Designing a minibinder against ribonuclease P protein component 4

A proline in a loop stands out among the hydrophobic side chains of this binding site. It belongs to the target, ribonuclease P protein component 4 from Nitrososphaerota, a subunit of the enzyme that trims precursor tRNA. All structures and binding effects here are computed, and none has been tested by experiment.

Target sequence: MNIKKKKRQIAENRVGYLVTEVEKSLKDNHNLAEIQAKQAREFSKKFNIKSGFSQRMLFCHKCKRFIVPGFNSRIRLSKIRKSVNITCLCCGFTYRKMINKSQTYI

Starting binder, 71 residues: MTAKEVFKKAHDKMIEQLNKKNPDEIELEFDAKSVSSSIVLDYAARVVKALIDGQQSRLSEIKDEAIDELQ

Predicted structure:
Amino acid sequence: MNIKKKKRQIAENRVGYLVTEVEKSLKDNHNLAEIQAKQAREFSKKFNIKSGFSQRMLFCHKCKRFIVPGFNSRIRLSKIRKSVNITCLCCGFTYRKMINKSQTYI
Amino acid sequence: MTAKEVFKKAHDKMIEQLNKKNPDEIELEFDAKSVSSSIVLDYAARVVKALIDGQQSRLSEIKDEAIDELQ
């Protein structure tokens, strides 16, 4: 494994830890959770980190707010559209993540 | 209620919706305080994948795999 791949893996692990910290803060302090979520998103963009599927779906694609299913987002499944539909309750935008039949998920 | 029980309840409600015939969308109802959001989202994607592959019999296995990740 070359040094670039090792650095990318370390950065990906760090993004995962940041998201976990956002979820912990959400229980006690919504303002802190929003600040931490913004930092996690900016860190991911700055280092061009390809987050896992679930981590990418924790941010609204329109308003960029951190969204938690059952709190400020809603998850619906569509077999007909072959998608996971995530609705941000903050701005109302629904993102449809297409699930391809040939793709191995994860 | 434990995270495992919350997840099982949400799964059962999803199955009930699936069995009601021709829902355009099936809603996943999880308590945000009880279950990690990343686990819920991974579960959702695996369920849709199984449904479009015609592997509805795998839904119980997908539930059990997600519960194992709750540790």
């Amino acid at each position: 494994m070359n040094i670039k791949k090792k650095k990318r893996q370390i950065a990906e692990n760090r993004v995962g830890y940041l998201v976990t910290e956002v979820e912990k803060s959400l229980k006690d302090n919504h303002n802190l959770a929003e600040i931490q979520a913004k930092q996690a998103r900016e860190f991911s963009k700055k280092f061009n980190i390809k987050s896992g599927f679930s981590q990418r779906m924790l941010f609204c694609h329109k308003c960029k707010r951190f969204i938690v299913p059952g709190f400020n987002s809603r998850i619906r499944l569509s077999k007909i559209r072959k998608s996971v539909n995530i609705t941000c309750l903050c701005c109302g935008f629904t993102y449809r993540k297409m699930i391809n039949k040939s793709q191995t998920y994860i | 209620m434990t995270a495992k029980e919350v997840f099982k309840k949400a799964h059962d409600k999803m199955i009930e919706q699936l069995n009601k015939k021709n829902p355009d969308e099936i809603e996943l109802e999880f308590d945000a305080k009880s279950v990690s959001s990343s686990i819920v989202l991974d579960y959702a994607a695996r369920v849709v994948k199984a449904l479009i592959d015609g592997q509805q019999s795998r839904l119980s296995e997908i539930k059990d795999e997600a519960i194992d990740e709750l540790q």

At the start, the binder's Ile26 and Leu28 form backbone hydrogen bonds with target Leu77 and Ile75, pairing two strands. The binder's second helix lies alongside, with Ser37 and Leu41 against that proline, target Pro69. Each trial mutates the best design so far, called the parent. Residues belong to the binder unless marked as the target's.

Trial 1. Q: What happens to binding in the Ser37→Trp, Leu41→Met variant? A: It is predicted to go up. Ser37 hydrogen-bonds to target Glu23 and touches target Pro69, whereas the broad tryptophan ring also reaches target Leu26, Ser54, Met57 and Leu58. Met41 cedes some of leucine's contacts and picks up target Phe53. Covering more hydrophobic surface may explain the gain, though neither mutation can be credited alone. Both are carried forward.

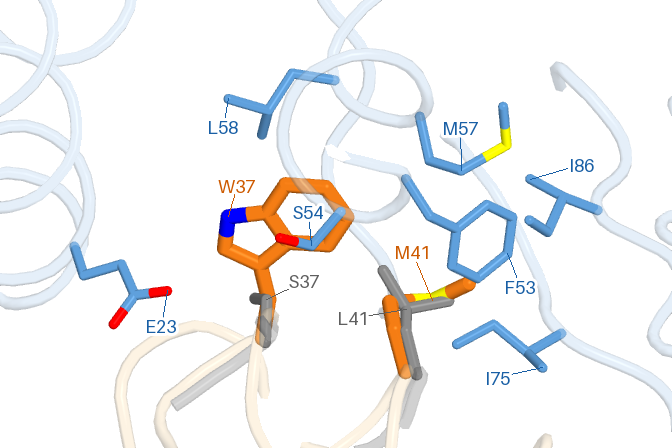
Ser37→Trp and Leu41→Met, with old side chains gray, new ones orange, and target residues including Glu23, Phe53 and Met57 blue. Dashes in these pictures mark polar contacts in a single prediction; a bond that most other predictions lack is treated as absent in the text.

Trial 2. Q: Is complex formation favoured or disfavoured by Glu25→Ala with Phe30→His? A: Neither, in the prediction, so the parent stays. Alanine gives up Glu25's salt bridge to target Arg76 and its hydrogen bond to target Asn85. The histidine rests on target Pro69 and Ile75, where phenylalanine made only glancing contact. Either those polar links matter little or the new packing offsets their loss.

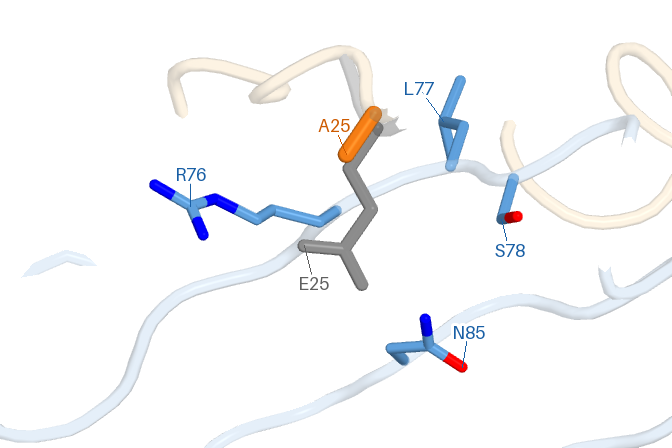
Glu25→Ala beside target Arg76, Leu77, Ser78 and Asn85.

Trial 3. Q: What do Lys49→Leu and Ile52→Val do to binding? A: Nothing notable; modelled binding holds steady, and neither is kept. Leu49 retains lysine's contact with target Ile99 and adds target Lys101. The shorter Val52 lets go of those two and touches only target Lys82, so the changes may roughly cancel.

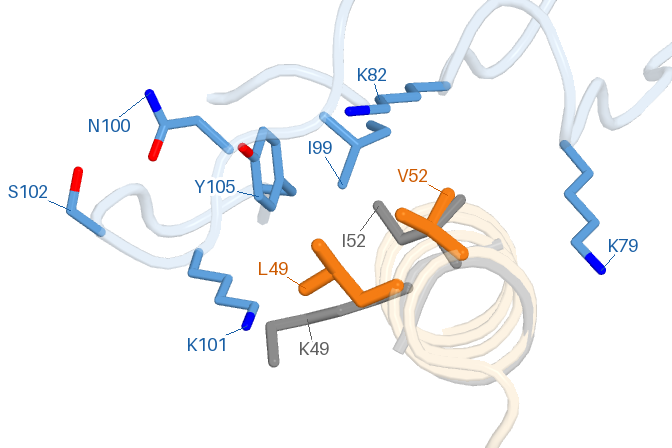
Lys49→Leu and Ile52→Val near target Lys82, Ile99 and Lys101.

Trial 4. Q: What happens to binding with Lys33→Gln and Ala44→Tyr? A: It is predicted to fall sharply, and the parent stands. In the parent, Lys33 only grazes the target, while Ala44's methyl group sits against target Val84. The variant cannot be placed reliably, so there are no new contacts to read. A tyrosine ring may simply be too large for that space.

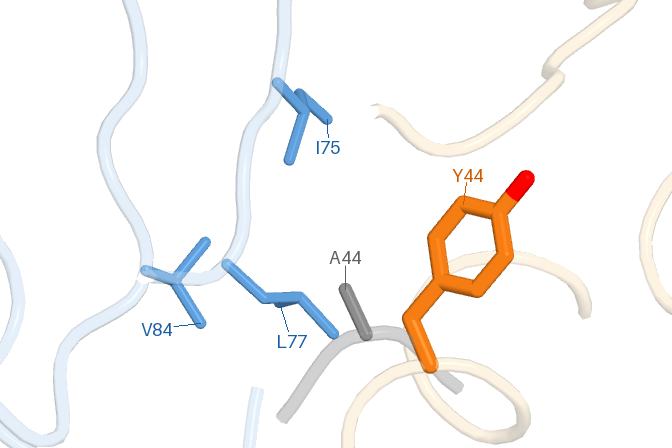
Ala44→Tyr with target Ile75, Leu77 and Val84.

Trial 5. Q: Is complex formation favoured or disfavoured by Glu25→Leu with Met41→Ile? A: Neither; it is computed to be about the same, and the parent is retained. Leu25 lies against target Arg76 and Ser78 but cannot form glutamate's salt bridge. Ile41 keeps target Phe53, Ile75 and Ile86 while losing target Met57. The salt bridge again looks dispensable.

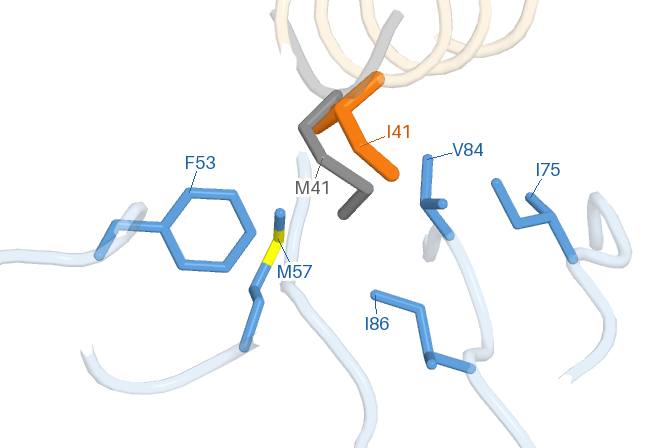
Met41→Ile among target Phe53, Met57, Ile75 and Ile86.

Trial 6. Q: What do Trp37→Ser and Ile52→Thr do to binding? A: Predicted binding hardly moves, and neither is adopted. Serine replaces the ring's wide contact with a backbone hydrogen bond to target Glu23, and Thr52 trades target Ile99 and Lys101 for target Lys79. The contacts do not explain why this costs so little, but the result hints that Met41 mattered in trial 1.

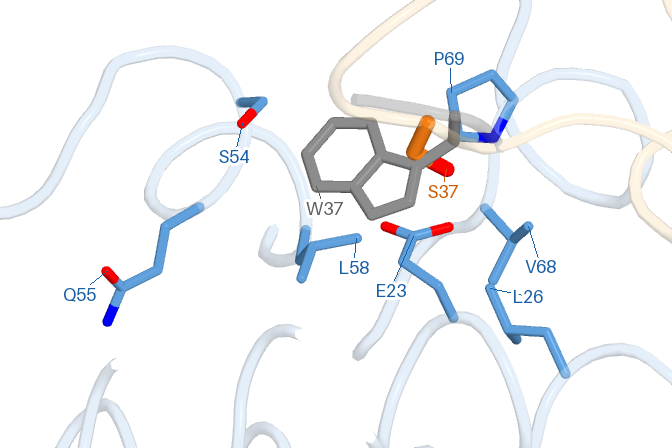
Trp37→Ser near target Glu23, Leu26, Leu58 and Pro69.

Trial 7. Q: What happens to binding in the Leu28→Pro, Ala44→Gln variant? A: A large drop is predicted, and the pair is discarded. No dependable model of the complex emerges. Proline lacks an amide hydrogen and could disrupt Leu28's backbone pairing with target Ile75, while glutamine could crowd target Val84. Either might be enough.

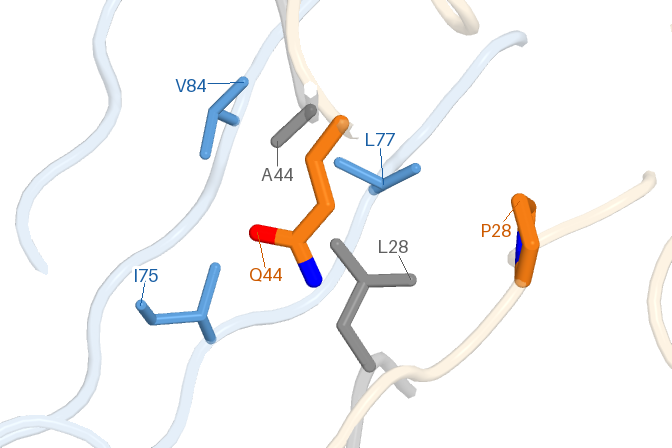
Leu28→Pro and Ala44→Gln with target Ile75, Leu77 and Val84.

Trial 8. Q: Is complex formation favoured or disfavoured by Ala32→Trp with Ala44→Met? A: Strongly disfavoured in the model, so the parent stays. Both side chains touch more than the alanines did: Trp32 meets target Pro69, Gly70 and Ile75, and Met44 reaches beyond target Val84 to target Ile75 and Leu77. However, Leu28 loses its packing and backbone bond with target Ile75, which suggests that the added bulk pries the strands apart.

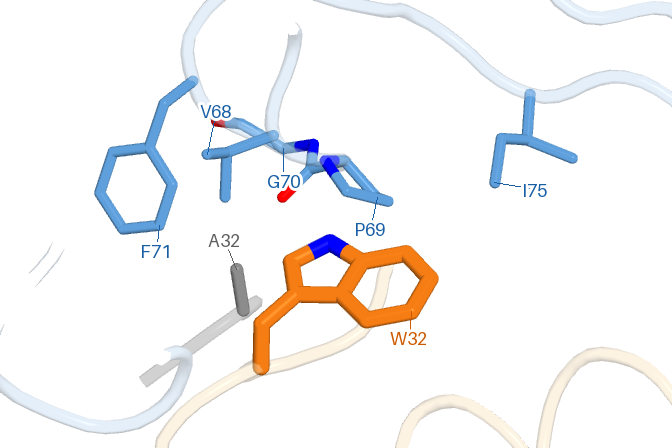
Ala32→Trp beside target Pro69, Gly70, Phe71 and Ile75.

Trial 9. Q: What do Val40→Lys and Asp53→Glu do to binding? A: They weaken predicted binding and are dropped. Val40 only brushes target Ile75, whereas Lys40 hydrogen-bonds to the backbone of target Pro69. Ser36 also loses its bond to target Glu23. Position 53 scarcely reaches target Lys101 in either form, so a charge placed beside hydrophobic surface is the likelier cause.

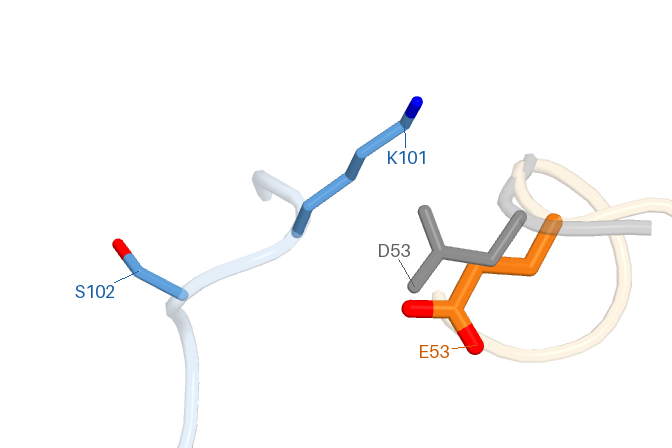
Asp53→Glu near target Lys101 and Ser102.

Trial 10. Q: What happens to binding with Lys8→Arg and Val48→Leu? A: It is expected to rise. Leu48 keeps valine's contacts with target Leu77, Lys82, Ser83 and Ile99 and extends to target Lys79, which gains hydrogen bonds from the backbones of Pro23 and Asp24. Position 8 makes no lasting contact before or after, so leucine is the more plausible contributor. Both mutations enter the parent.

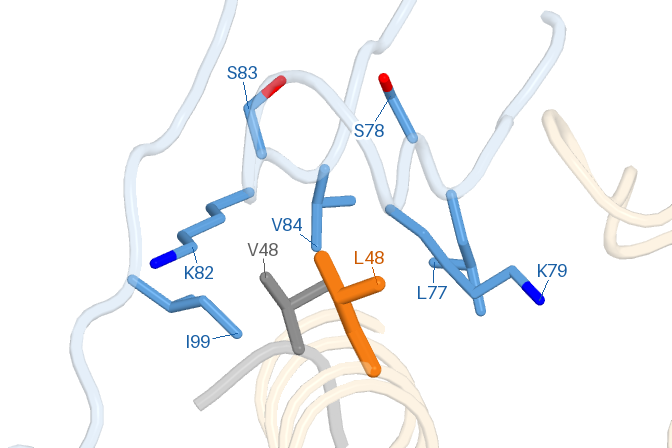
Val48→Leu among target Leu77, Lys79, Lys82 and Ile99.

Trial 11. Q: Is complex formation favoured or disfavoured by Ala32→Gly with Lys33→Gly? A: Favoured, according to the prediction. Both old residues merely skim the target. Gly32 does likewise, but the Gly33 backbone hydrogen-bonds to target His30, and Trp37 picks up target Ser54. Glycine allows backbone angles that other residues resist, which may let this loop settle closer. Both glycines are carried forward.

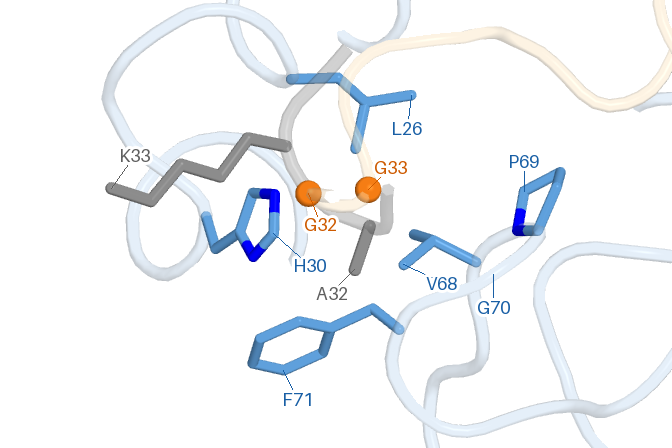
Ala32→Gly and Lys33→Gly near target His30, Pro69, Gly70 and Phe71.

Trial 12. Q: What do Asp24→Leu and Phe30→Leu do to binding? A: Little is predicted to change, and the parent remains. Leu24 still touches target Ile80 but loses the backbone bond to target Lys79. Leu30 makes only faint contact with target Ile75, on which phenylalanine rested. Neither lost interaction appears essential.

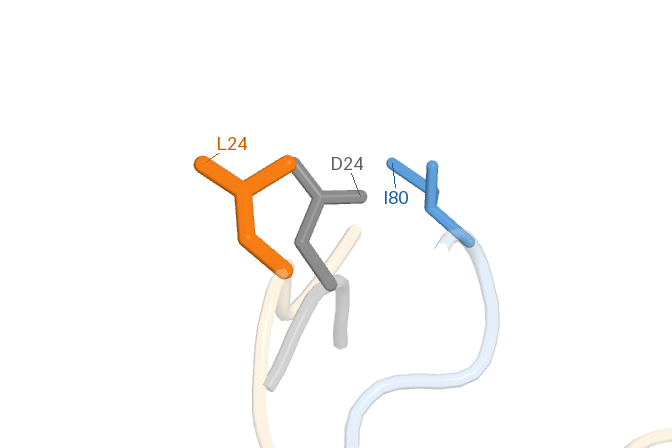
Asp24→Leu beside target Ile80.

Trial 13. Q: What happens to binding in the Ile26→Pro, Ala45→Ile variant? A: It is expected to stay put, so neither is kept. Pro26 preserves the backbone bond to target Leu77, presumably through its carbonyl, and adds packing there. Ile45 reaches target Lys97 and Ile99, where alanine made little contact, while Asp24 loses target Ile80. Extra packing does not guarantee a better design.

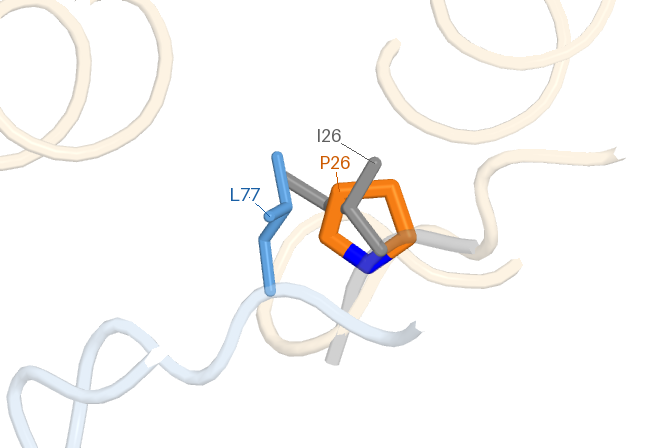
Ile26→Pro beside target Leu77.

Trial 14. Q: Is complex formation favoured or disfavoured by Ile26→Val with Trp37→Ala? A: Neither, as modelled, and the parent is unchanged. Val26 maintains the backbone bond to target Leu77. The parent's Trp37 fills a pocket that includes target Met57, Leu58, Ile67 and Ile86, whereas alanine touches only target Pro69. New contacts from Ser38 to target Ser54 and from Ile39 to target Glu23 may compensate.

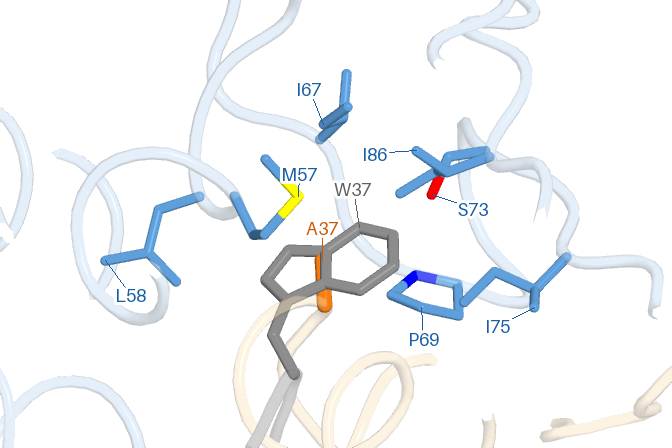
Trp37→Ala among target Met57, Leu58, Ile67 and Pro69.

Trial 15. Q: What do Glu25→Gln and Leu48→Gln do to binding? A: Computed binding stays level, and the parent holds. Position 25 touches target Ser78 either way. Gln48 packs less widely than leucine but keeps target Leu77 and Ile99 and hydrogen-bonds to the backbones of target Ser78 and Ser83. Satisfying its amide in this way may offset the cost of a polar group here.

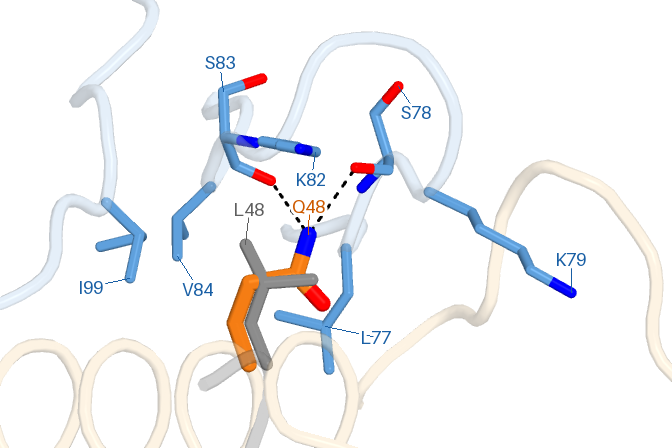
Leu48→Gln with target Leu77, Ser78, Ser83 and Ile99.

Trial 16. Q: What happens to binding with Val40→Ile and Met41→Ile? A: It is predicted to go down, and both are dropped. Ile40 adds target Ile75 to valine's contact with target Pro69, but Ile41 loses target Val84, and Trp37 slips off target Ser54 and Val68. Ile41 was tolerated in trial 5, so the cause may be bulk at position 40 or a different fit in this parent.

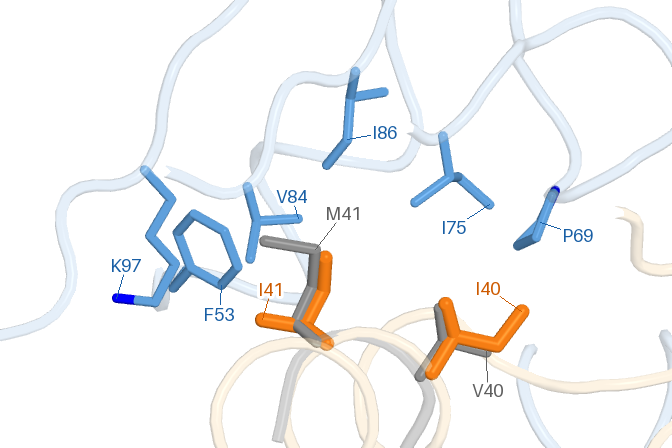
Val40→Ile and Met41→Ile near target Phe53, Pro69, Ile75 and Val84.

Trial 17. Q: Is complex formation favoured or disfavoured by Ser38→Met with Met41→Leu? A: Disfavoured in the prediction, so the parent stays. Position 38 hardly meets target Ser54 in either form. Leu41 gains target Met57 but loses target Val84 and Lys97. Further away, Gly33 parts from target His30 and Leu48 from target Leu77. Branched leucine may seat the helix differently from flexible methionine, although Met38 could share the blame.

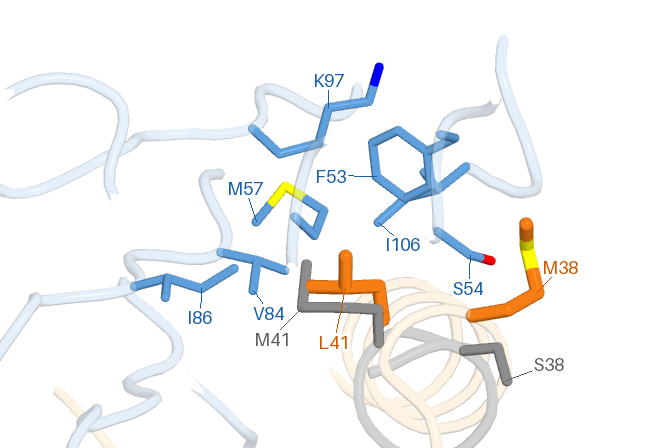
Ser38→Met and Met41→Leu with target Phe53, Ser54, Met57 and Val84.

Trial 18. Q: What do Gly32→Ala and Ala45→Leu do to binding? A: They weaken modelled binding and are not kept. Both positions go from marginal contact to packing, Ala32 against target Phe71 and Leu45 against target Val84, Lys97 and Tyr105. Yet Gly33 loses its bond to target His30. Since position 45 accepted isoleucine in trial 13, a less flexible loop is a reasonable suspect.

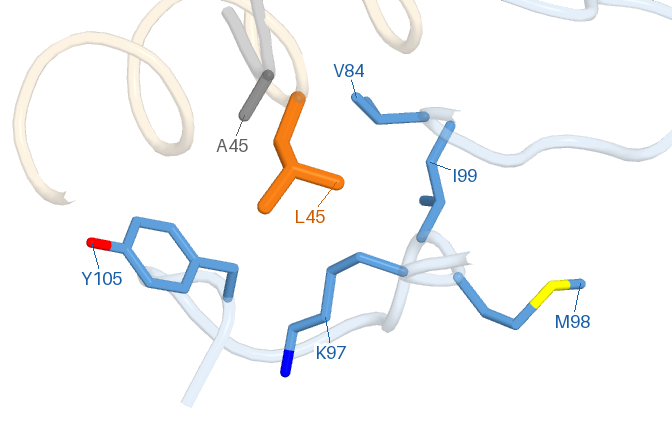
Ala45→Leu near target Val84, Lys97, Ile99 and Tyr105.

Trial 19. Q: What happens to binding in the Trp37→Ser, Leu48→Val variant? A: It is predicted to stay about the same, and the parent is retained. Serine sheds most of the ring's packing but still hydrogen-bonds to the backbones of target Met57 and Ile67. Val48 exchanges target Lys79 and Ser83 for target Val84. New packing by Ser38 and Ile39, with a salt bridge from Glu25 to target Arg76, may make up the difference.

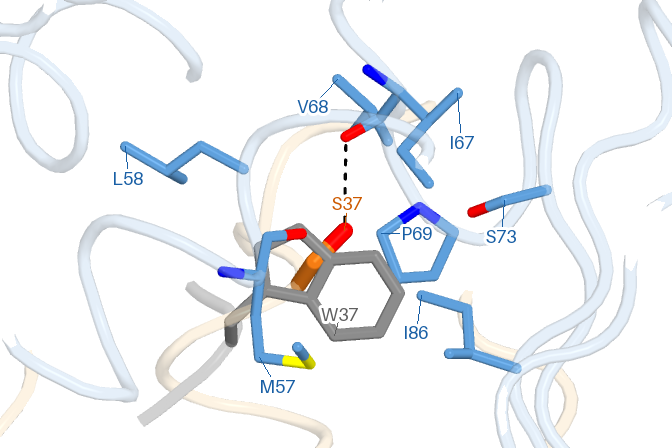
Trp37→Ser among target Met57, Ile67 and Pro69.

The best design overall comes from trial 11 and is predicted to bind far better than the start. It carries Lys8→Arg, Ala32→Gly, Lys33→Gly, Ser37→Trp, Leu41→Met and Val48→Leu, and its interface is modelled with confidence.

Final sequence: MTAKEVFRKAHDKMIEQLNKKNPDEIELEFDGGSVSWSIVMDYAARVLKALIDGQQSRLSEIKDEAIDELQ

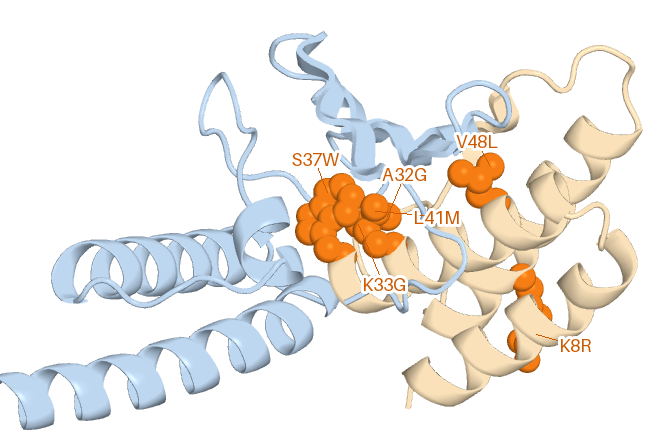
The whole final complex, with the target pale blue, the binder pale orange, and side chains that differ from the start as orange spheres.

The predictions favour a binder that pairs its backbone at positions 26 and 28 with target Leu77 and Ile75 and lays a helix across the neighbouring hydrophobic surface. On that helix they favour a compact valine at 40, a flexible methionine at 41 against target Phe53, Val84 and Ile86, and a small alanine at 44. In the preceding loop they favour glycines at 32 and 33, where the backbone reaches target His30.

Trp37 and Leu48 make the broadest contacts, yet comparable designs have serine or alanine at 37 and glutamine or valine at 48. Positions 24, 25, 30, 49 and 52 also appear tolerant, as does the side chain at 26.

Because the mutations come in pairs, each single-position preference is an inference. The clearest warning is against bulk at 44, since every variant enlarged there is predicted to bind far worse. The predictions also argue, less firmly, against proline at 28, a larger or charged residue at 40, and changes that pull the glycine loop away from target His30.